The binder, an antibody Fv, covered a surface of short strands and adjoining loops on a winged helix-turn-helix transcriptional regulator from Elizabethkingia. This surface mixed acidic and basic side chains with exposed isoleucines. All structures and all changes in binding came from computation, not experiment.

Target sequence: MRTTSIIANKAINKESIYDRIIKGLTKIKKGSFRDIAEASGLSEQQVWKRLSELERMGMIEYTDEIRICKISGRSVGVWRLL

Starting design: VH: QVQLTESGPGLVAPSQSLSITCTVSGFSLTRYQVHWVRQPPGKGLEWLVVIVSNGDTAYNSALKSRLSISKDNSKSQVFLKMNSLQTDDTAMYYCARLLSSNYWGQGTTLTVSS VL: DIELTQSPATLSVTPGDSVSLSCRASQSVRNFLHWYQQKSHESPRLLIKYADSLVSGIPSRFSGSGSGTDFTLSINSVETEDFGMYFCQQAFMFPFTFGGGTKLEIK

Computed backbone of the complex, before any changes:
């Protein structure tokens, strides 16, 4: 009983995060994971793993554009809705 | 149809400055980044600098104090400047798009010699 | 800066041989590792992107593998047009960096 409720809650929470990401990306048209997090009202940690999941689902894709993360120096890709 | 073409001075004296222009066609500088890469004669590739679509830049750590990059989106041009040239700056200089849609110019040779 | 070390520096082989070229990164670049071929007096040509994705128009005898810090470019049955320089390049973190190259030459 409790285990089933926890699994159901995790599934619902994850779909809510997906919906917020899609809404955020719709507003900005394209963005890095950081831009998406800001537009979605989510933390960067909440967003970055979900993007690969949404990509595998066929909902979003990388563009050939990049951004420079000024804090880490990383090259980060820019995502768009499919 | 994507093309990048470098043009530069060819020969420059030591201590002078380099200015090279990359003219692009077939894509917009408002959407794609452009990199500069050099290759000394008989040696490997050395990444120099990028300017990304929003105008942000990143530089080679060892050359950062001598390099600058800028662009004019409306003219489809990217400009590389390097100060205080020495003979070991002699190389082929390329502009390129390096990611999944990878395109290179033909390169322009810079010789630094007195 | 992320250092890429390619080995061996030179491979001398006969056409028809199969070869593997190594690229090692000083820290993880995940799958943001690309392989280029450069023939004499030419611009580099991208062969493999993202460690293992063959670029359109590149012969299927080329393949890539690895992730993190250890990467391999493989050429199955080397052909005469394959001789030249091979470079790995990381696109994980600025500044981008290239490996020192492996020369593939005819024995």
């Amino acid at each position: 009983m409790r285990t089933t409720s926890i699994i159901a809650n995790k599934a619902i929470n994850k779909e809510s995060i997906y919906d917020r990401i899609i809404k955020g990306l719709t507003k900005i048209k394209k963005g890095s994971f950081r831009d998406i997090a800001e537009a979605s009202g989510l933390s960067e940690q909440q967003v970055w793993k979900r993007l690969s999941e949404l990509e595998r689902m066929g909902m979003i894709e990388y563009t050939d554009e990049i951004r420079i993360c000024k804090i880490s120096g990383r090259s980060v890709g820019v995502w768009r809705l499919l | 149809q994507v093309q990048l073409t470098e043009s530069g001075p060819g020969l420059v004296a030591p201590s002078q400055s380099l200015s090279i222009t990359c003219t692009v066609s077939g894509f917009s500088l408002t959407r794609y980044q452009v990199h500069w890469v050099r290759q000394p004669p008989g040696k490997g590739l050395e990444w120099l600098v990028v300017i990304v679509s929003n105008g942000d830049t990143a530089y080679n750590s060892a050359l950062k104090s001598r390099l600058s990059i800028s662009k004019d989106n409306s003219k489809s041009q990217v400009f590389l400047k390097m100060n205080s040239l020495q003979t070991d700056d002699t190389a082929m200089y390329y502009c390129a798009r390096l990611l999944s849609s990878n395109y290179w110019g033909q390169g322009t040779t810079l010789t630094v010699s007195s | 800066d992320i250092e890429l070390t390619q080995s061996p520096a030179t491979l001398s082989v006969t056409p028809g041989d199969s070869v593997s070229l190594s690229c090692r990164a000083s820290q993880s670049v995940r799958n943001f590792l690309h392989w280029y071929q450069q023939k004499s007096h030419e611009s580099p040509r991208l062969l493999i992107k993202y460690a293992d994705s063959l670029v359109s128009g590149i012969p299927s005898r080329f393949s890539g593998s690895g992730s993190g810090t250890d990467f391999t470019l493989s050429i199955n049955s080397v052909e005469t047009e394959d001789f030249g320089m091979y470079f790995c390049q990381q696109a994980f973190m600025f500044p981008f960096t290239f490996g020192g190259g492996t020369k593939l030459e005819i024995k």

Binder residues are marked HC (heavy chain) or LC (light chain) and numbered sequentially along each chain. In the starting model, the HC loops faced target D64 through K70, while LC CDR3 met target G73 through S75 and shared the two isoleucines, I66 and I68, with the HC. This design served as the first working design.

## Variant 1: LC M93N

LC M93N ranked lower than the working design. The CDR3 methionine had only grazed target S72 through S75, and the asparagine variant could not be placed reliably on the target. Such light contact did little to explain the loss.

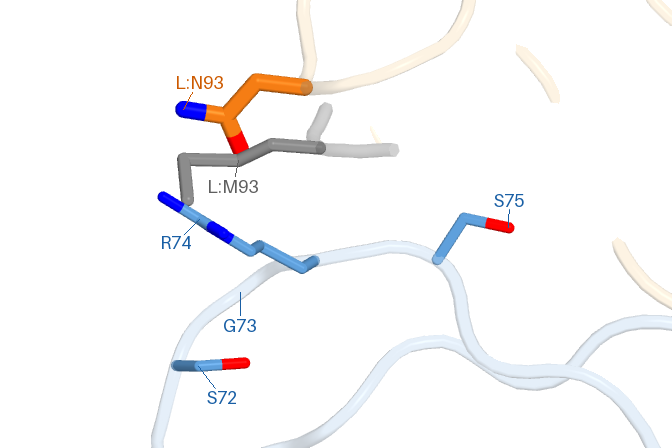
LC M93N beside target S72 through S75, with the old side chain gray, the new one orange and target residues blue. Throughout, dashed lines are the polar contacts of just the one model drawn; the text goes by what most predictions agree on, which may be fewer bonds.

## Variant 2: HC N54E

HC N54E left the ranking about unchanged. In CDR2, the glutamate turned a marginal contact with target R67 into packing and a salt bridge, but HC S53 lost its hydrogen bond to that arginine. One polar interaction may simply have replaced another, and the substitution was not kept.

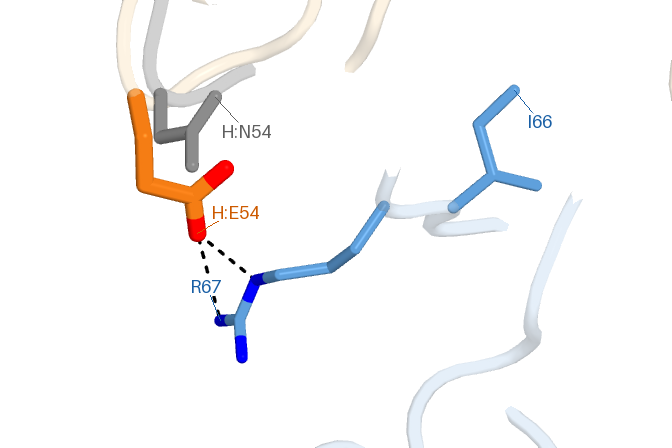
HC N54E with target I66 and R67.

## Variant 3: HC Q33F and S100F

Together, HC Q33F and S100F were predicted to weaken binding. HC Q33 in CDR1 had hydrogen-bonded to the backbone of target D64 and rested against I66, while HC S100 in CDR3 also bonded to D64. Phenylalanine can form neither bond, which may explain why no dependable complex emerged, although the two effects were not separated.

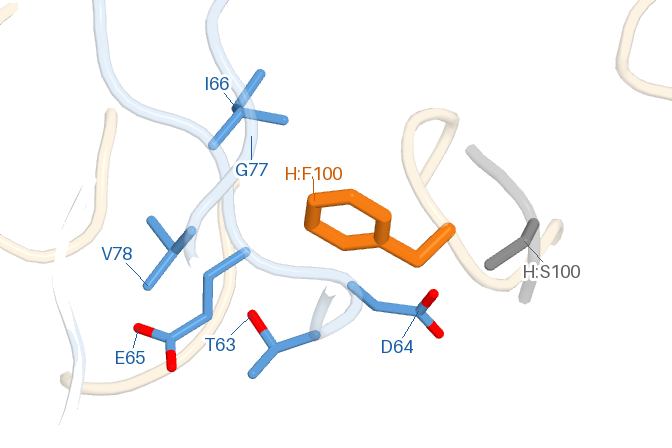
HC S100F overlaid on the earlier pose, near target T63 through I66.

## Variant 4: LC F94H

The LC F94H variant ranked lower. This CDR3 phenylalanine had lain against target I66, I68, R74 and S75, with a backbone hydrogen bond to G73. With histidine the binding mode was uncertain, suggesting that a more polar ring suited the isoleucine patch poorly.

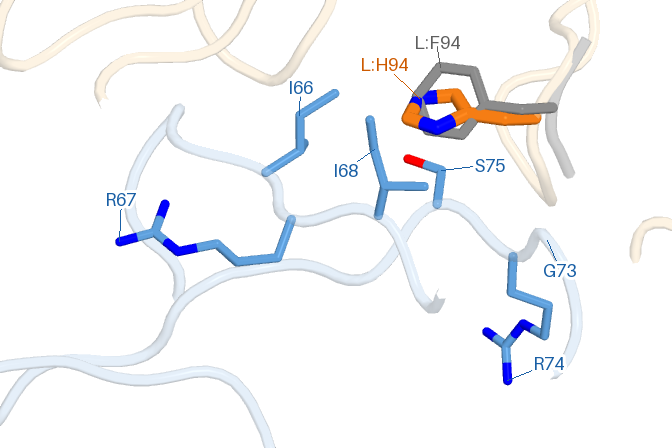
LC F94H overlaid on the earlier pose, among target I66, I68 and G73 through S75.

## Variant 5: HC V50I and LC F94V

Combining HC V50I with LC F94V made little difference to predicted binding. LC V94 retained contact with target I68 and the backbone bond to G73, and LC F96 now reached I68 too. HC position 50, in CDR2, stayed peripheral, while HC L99 lost contact with target I66 and the CDR3 serines altered or lost their bonds to D64. A smaller hydrophobic residue thus seemed tolerable at LC 94, at least in this pairing. Neither substitution was retained.

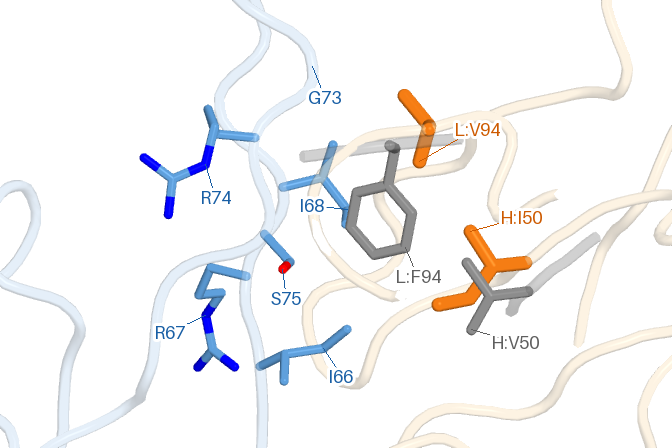
LC F94V and HC V50I with target I66 through I68 and G73 through S75.

## Variant 6: HC A58Q and LC R30L

HC A58Q with LC R30L ranked below the working design. HC A58 in CDR2 had just brushed target I68, and LC R30 in CDR1 had sat near the similarly charged target R74. Removing that apparent repulsion brought no benefit in this pair, whose placement was unreliable, and either substitution could have been responsible.

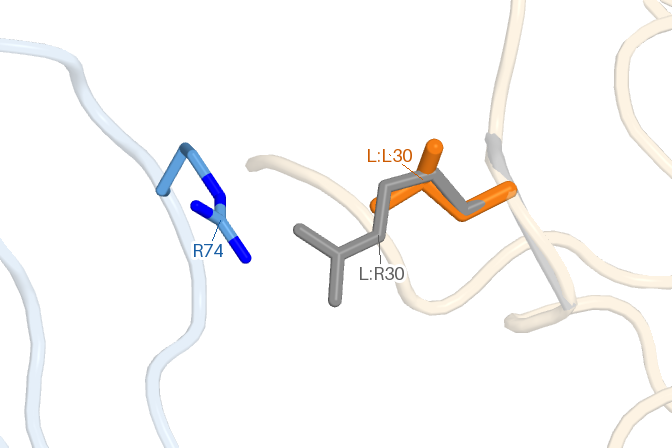
LC R30L overlaid on the earlier pose, beside target R74.

## Variant 7: LC R30W

On its own, LC R30W was predicted to weaken binding. Tryptophan removed the positive charge near target R74 and could in principle stack with an arginine, yet the model settled on no clear pose. The original contact did not explain this result.

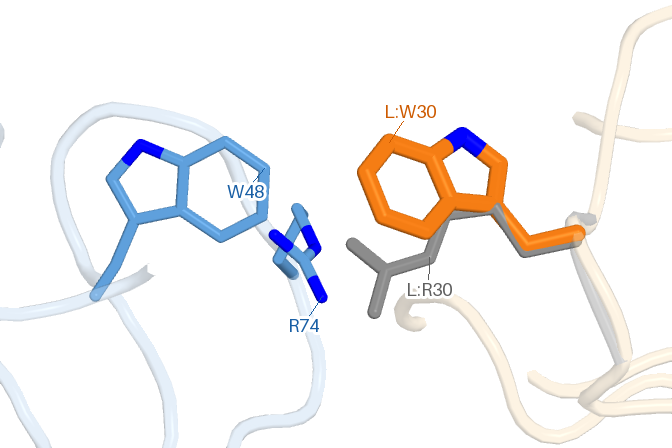
LC R30W overlaid on the earlier pose, with target W48 and R74.

## Variant 8: HC D56N and S100D

The pair HC D56N and S100D ranked lower. The first removed the CDR2 charge that formed a salt bridge with target K70, and the second put an acid where serine had bonded to the acidic target D64. Lost attraction, added repulsion or both could account for the poorly defined complex.

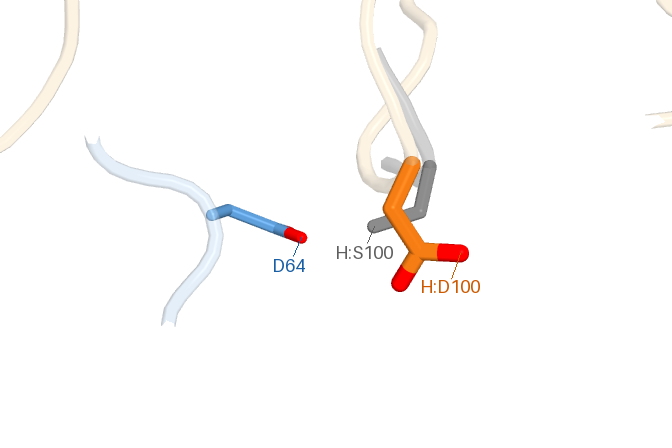
HC S100D overlaid on the earlier pose, beside target D64.

## Variant 9: LC M93F

LC M93F ranked about level with the working design and was not adopted. The ring lay against target R74, which methionine had only skimmed. Given the asparagine result, this position may prefer a hydrophobic residue while gaining little from extra contact.

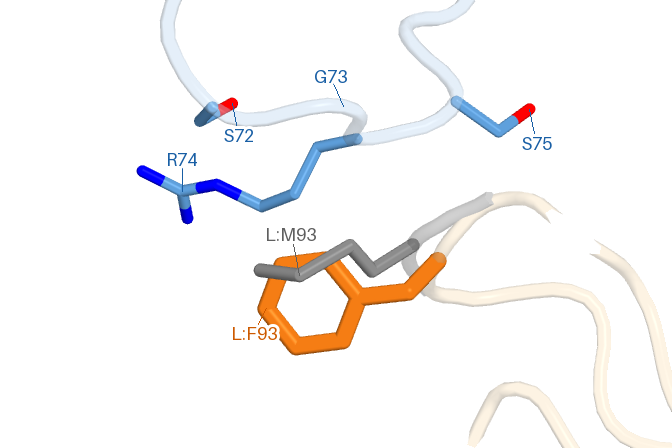
LC M93F with target S72 through S75.

## Variant 10: LC F96Y

LC F96Y was predicted to strengthen binding. The CDR3 ring still rested on target S75, and its new hydroxyl offered a partner for that serine, to which the residue now hydrogen-bonded. HC L99 also gained contact with target D64. Adding a polar bond without giving up packing probably explained the gain, and this variant became the working design.

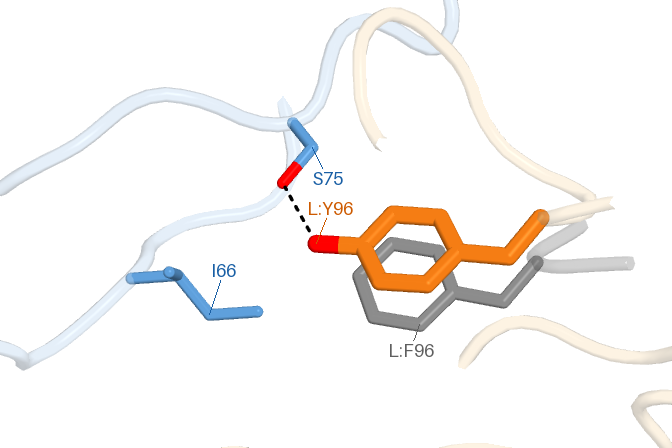
LC F96Y with target I66 and S75.

## Variant 11: LC F92M

LC F92M ranked far lower. The CDR3 phenylalanine had packed against target R74, with its backbone hydrogen-bonded to R74 and S75. Methionine has the same backbone groups but gave no trustworthy pose, so the flat ring may have helped hold this part of the loop in place.

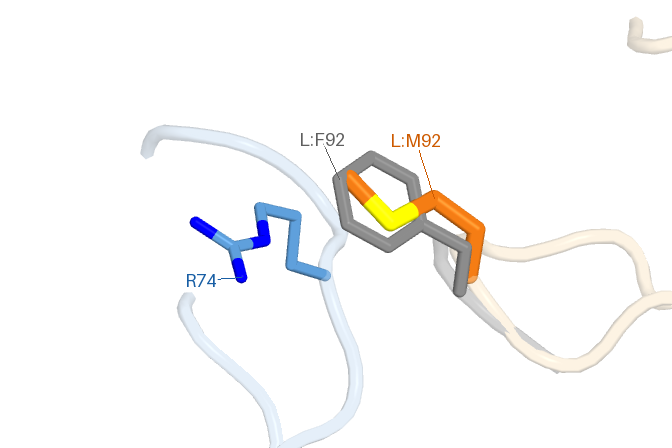
LC F92M beside target R74.

## Variant 12: LC R30L and Y96F

A large drop in rank followed LC R30L with Y96F, and the pose became uncertain. Reverting to phenylalanine removed the hydroxyl available to target S75, undoing the earlier gain. Leucine, which removed the charge near target R74, may have added to the loss, since every variant that replaced LC R30 had ranked lower.

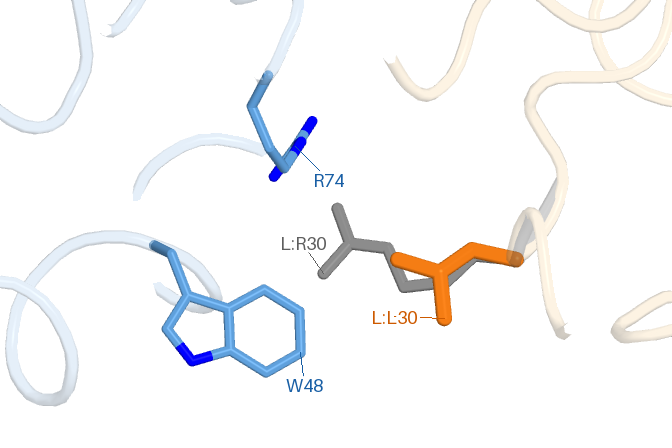
LC R30L overlaid on the earlier pose, with target W48 and R74.

## Variant 13: LC F94W

LC F94W was predicted to weaken binding greatly. Phenylalanine had fitted against target I68, R74 and S75 while its backbone bonded to G73. The tryptophan variant found no stable placement, plausibly because its larger ring crowded a site that had accepted valine.

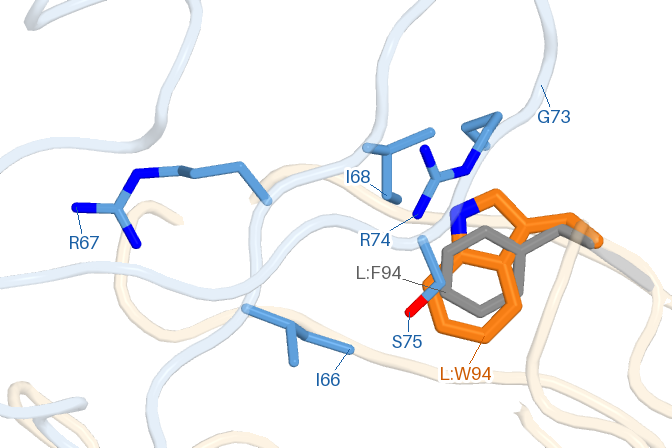
LC F94W overlaid on the earlier pose, among target I66 through I68 and G73 through S75.

## Variant 14: HC R31S and Y32A

HC R31S with Y32A ranked higher. In CDR1, the arginine had formed a salt bridge with target E65 but lay near the positive K30 and R80, and the tyrosine had contacted D64 and E65. Their small replacements made only faint contact. HC N54 gained packing against target R67, while HC L99 and S101 lost interactions with D64. Relief of repulsion or crowding may have outweighed these losses, though neither substitution was tested alone. Both entered the working design.

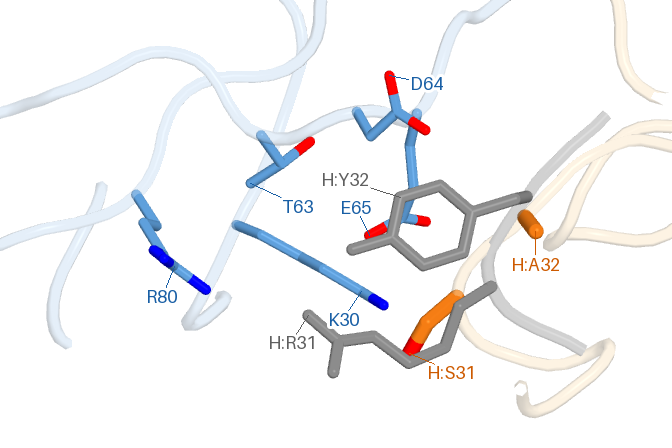
HC R31S and Y32A with target K30, T63 through E65 and R80.

## Variant 15: HC S53K and LC F94W

The combination of HC S53K and LC F94W ranked far lower and lacked a reliable pose. HC S53 had hydrogen-bonded to target E65 and R67, so lysine brought a long, positive side chain close to an arginine. However, tryptophan at the isoleucine patch had already caused a large loss alone, leaving the effect of lysine unknown.

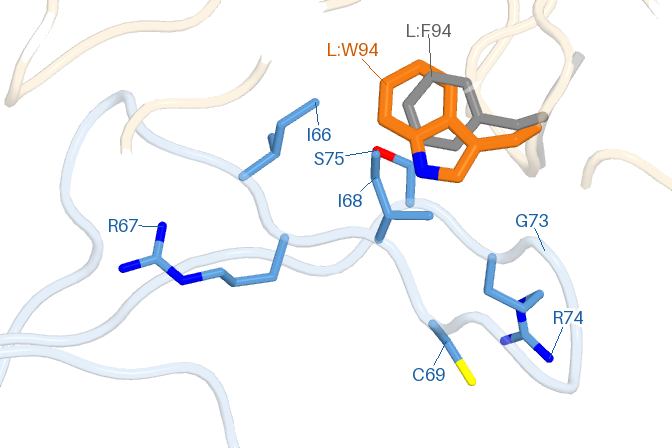
LC F94W overlaid on the earlier pose, among target I66 through C69 and G73 through S75.

## Variant 16: HC Q33D and L98G

HC Q33D with L98G was predicted to strengthen binding greatly. Glutamine had bonded to the backbone of target D64 and I66; aspartate kept the I66 bond and lay against E65 despite their shared charge. In CDR3, leucine had made no consistent target contact, and glycine only skimmed D64.

Elsewhere, HC D56 regained its salt bridge with target K70, HC S101 packed against D64, and LC F32 met Y62. LC R30 and F92 drew away from target R74, and HC N54 lost its packing against R67. The local contacts did not explain so large a gain, but the smaller side chains may have let the Fv seat differently. Both substitutions were carried forward, their separate contributions unknown.

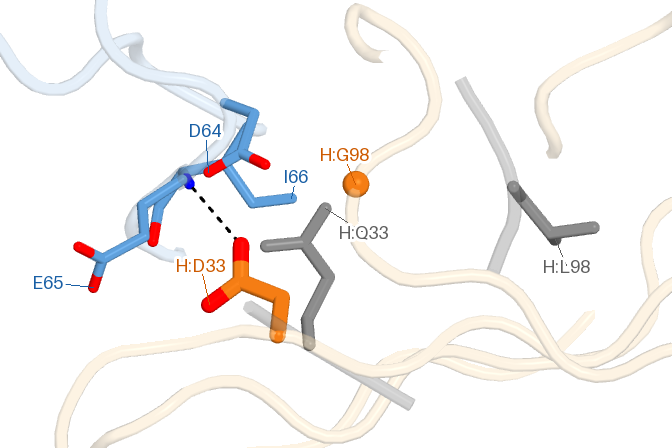
HC Q33D and L98G with target D64, E65 and I66.

## Variant 17: HC G98Y and S101T

HC G98Y with S101T ranked lower. Tyrosine added packing against target D64 and E65, while threonine stayed against D64 without the serine's hydrogen bond. HC S100 gained a bond to D64, but the HC D56 salt bridge to target K70 and the LC Y50 contact with Y62 disappeared, and LC R30 again approached R74. Added bulk in CDR3 may have disturbed the wider fit, and neither substitution was kept.

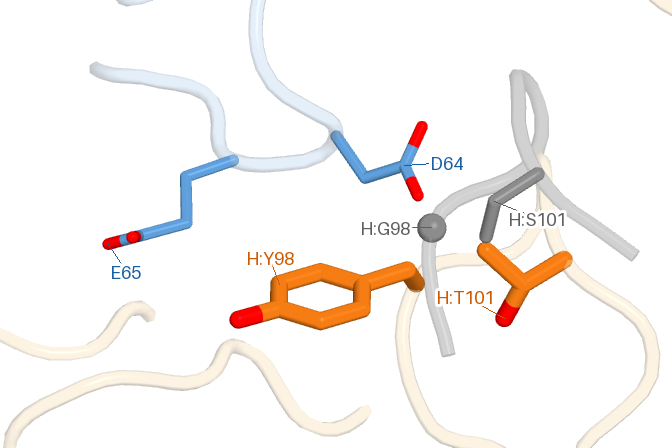
HC S101T and G98Y with target D64 and E65.

## Final design and target preferences

Variant 16 was the best design overall. It carried HC R31S, Y32A, Q33D and L98G with LC F96Y, ranked far above the start, and had a confidently modelled interface.

Final sequence: VH: QVQLTESGPGLVAPSQSLSITCTVSGFSLTSADVHWVRQPPGKGLEWLVVIVSNGDTAYNSALKSRLSISKDNSKSQVFLKMNSLQTDDTAMYYCARGLSSNYWGQGTTLTVSS VL: DIELTQSPATLSVTPGDSVSLSCRASQSVRNFLHWYQQKSHESPRLLIKYADSLVSGIPSRFSGSGSGTDFTLSINSVETEDFGMYFCQQAFMFPYTFGGGTKLEIK

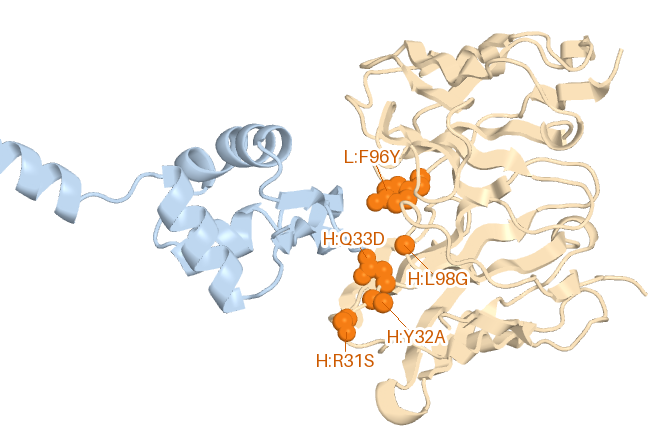
The final complex, with the target pale blue, the binder pale orange and side chains that differ from the start as orange spheres.

The predictions favored a hydrophobic center, with HC V52 and LC F94 covering target I66 and I68, and aromatic LC F32 and Y50 against target Y62. Around it lay matched polar partners: HC R97 and S101 for target D64, HC S53 for E65 and R67, HC D56 for K70, and the LC Y96 hydroxyl for S75. Small residues were favored, in pairs, at HC 31 and 32 and at HC 33 and 98, with HC D33 bonding to the target backbone.

The predictions disfavored histidine or tryptophan at LC 94, methionine in place of LC F92, asparagine at LC 93 and the tested replacements of LC R30. Combinations that added bulk or negative charge to HC CDR3 beside target D64 also ranked lower. Overall, they favored close fit and preserved polar partners over added contact or the removal of every nearby like charge.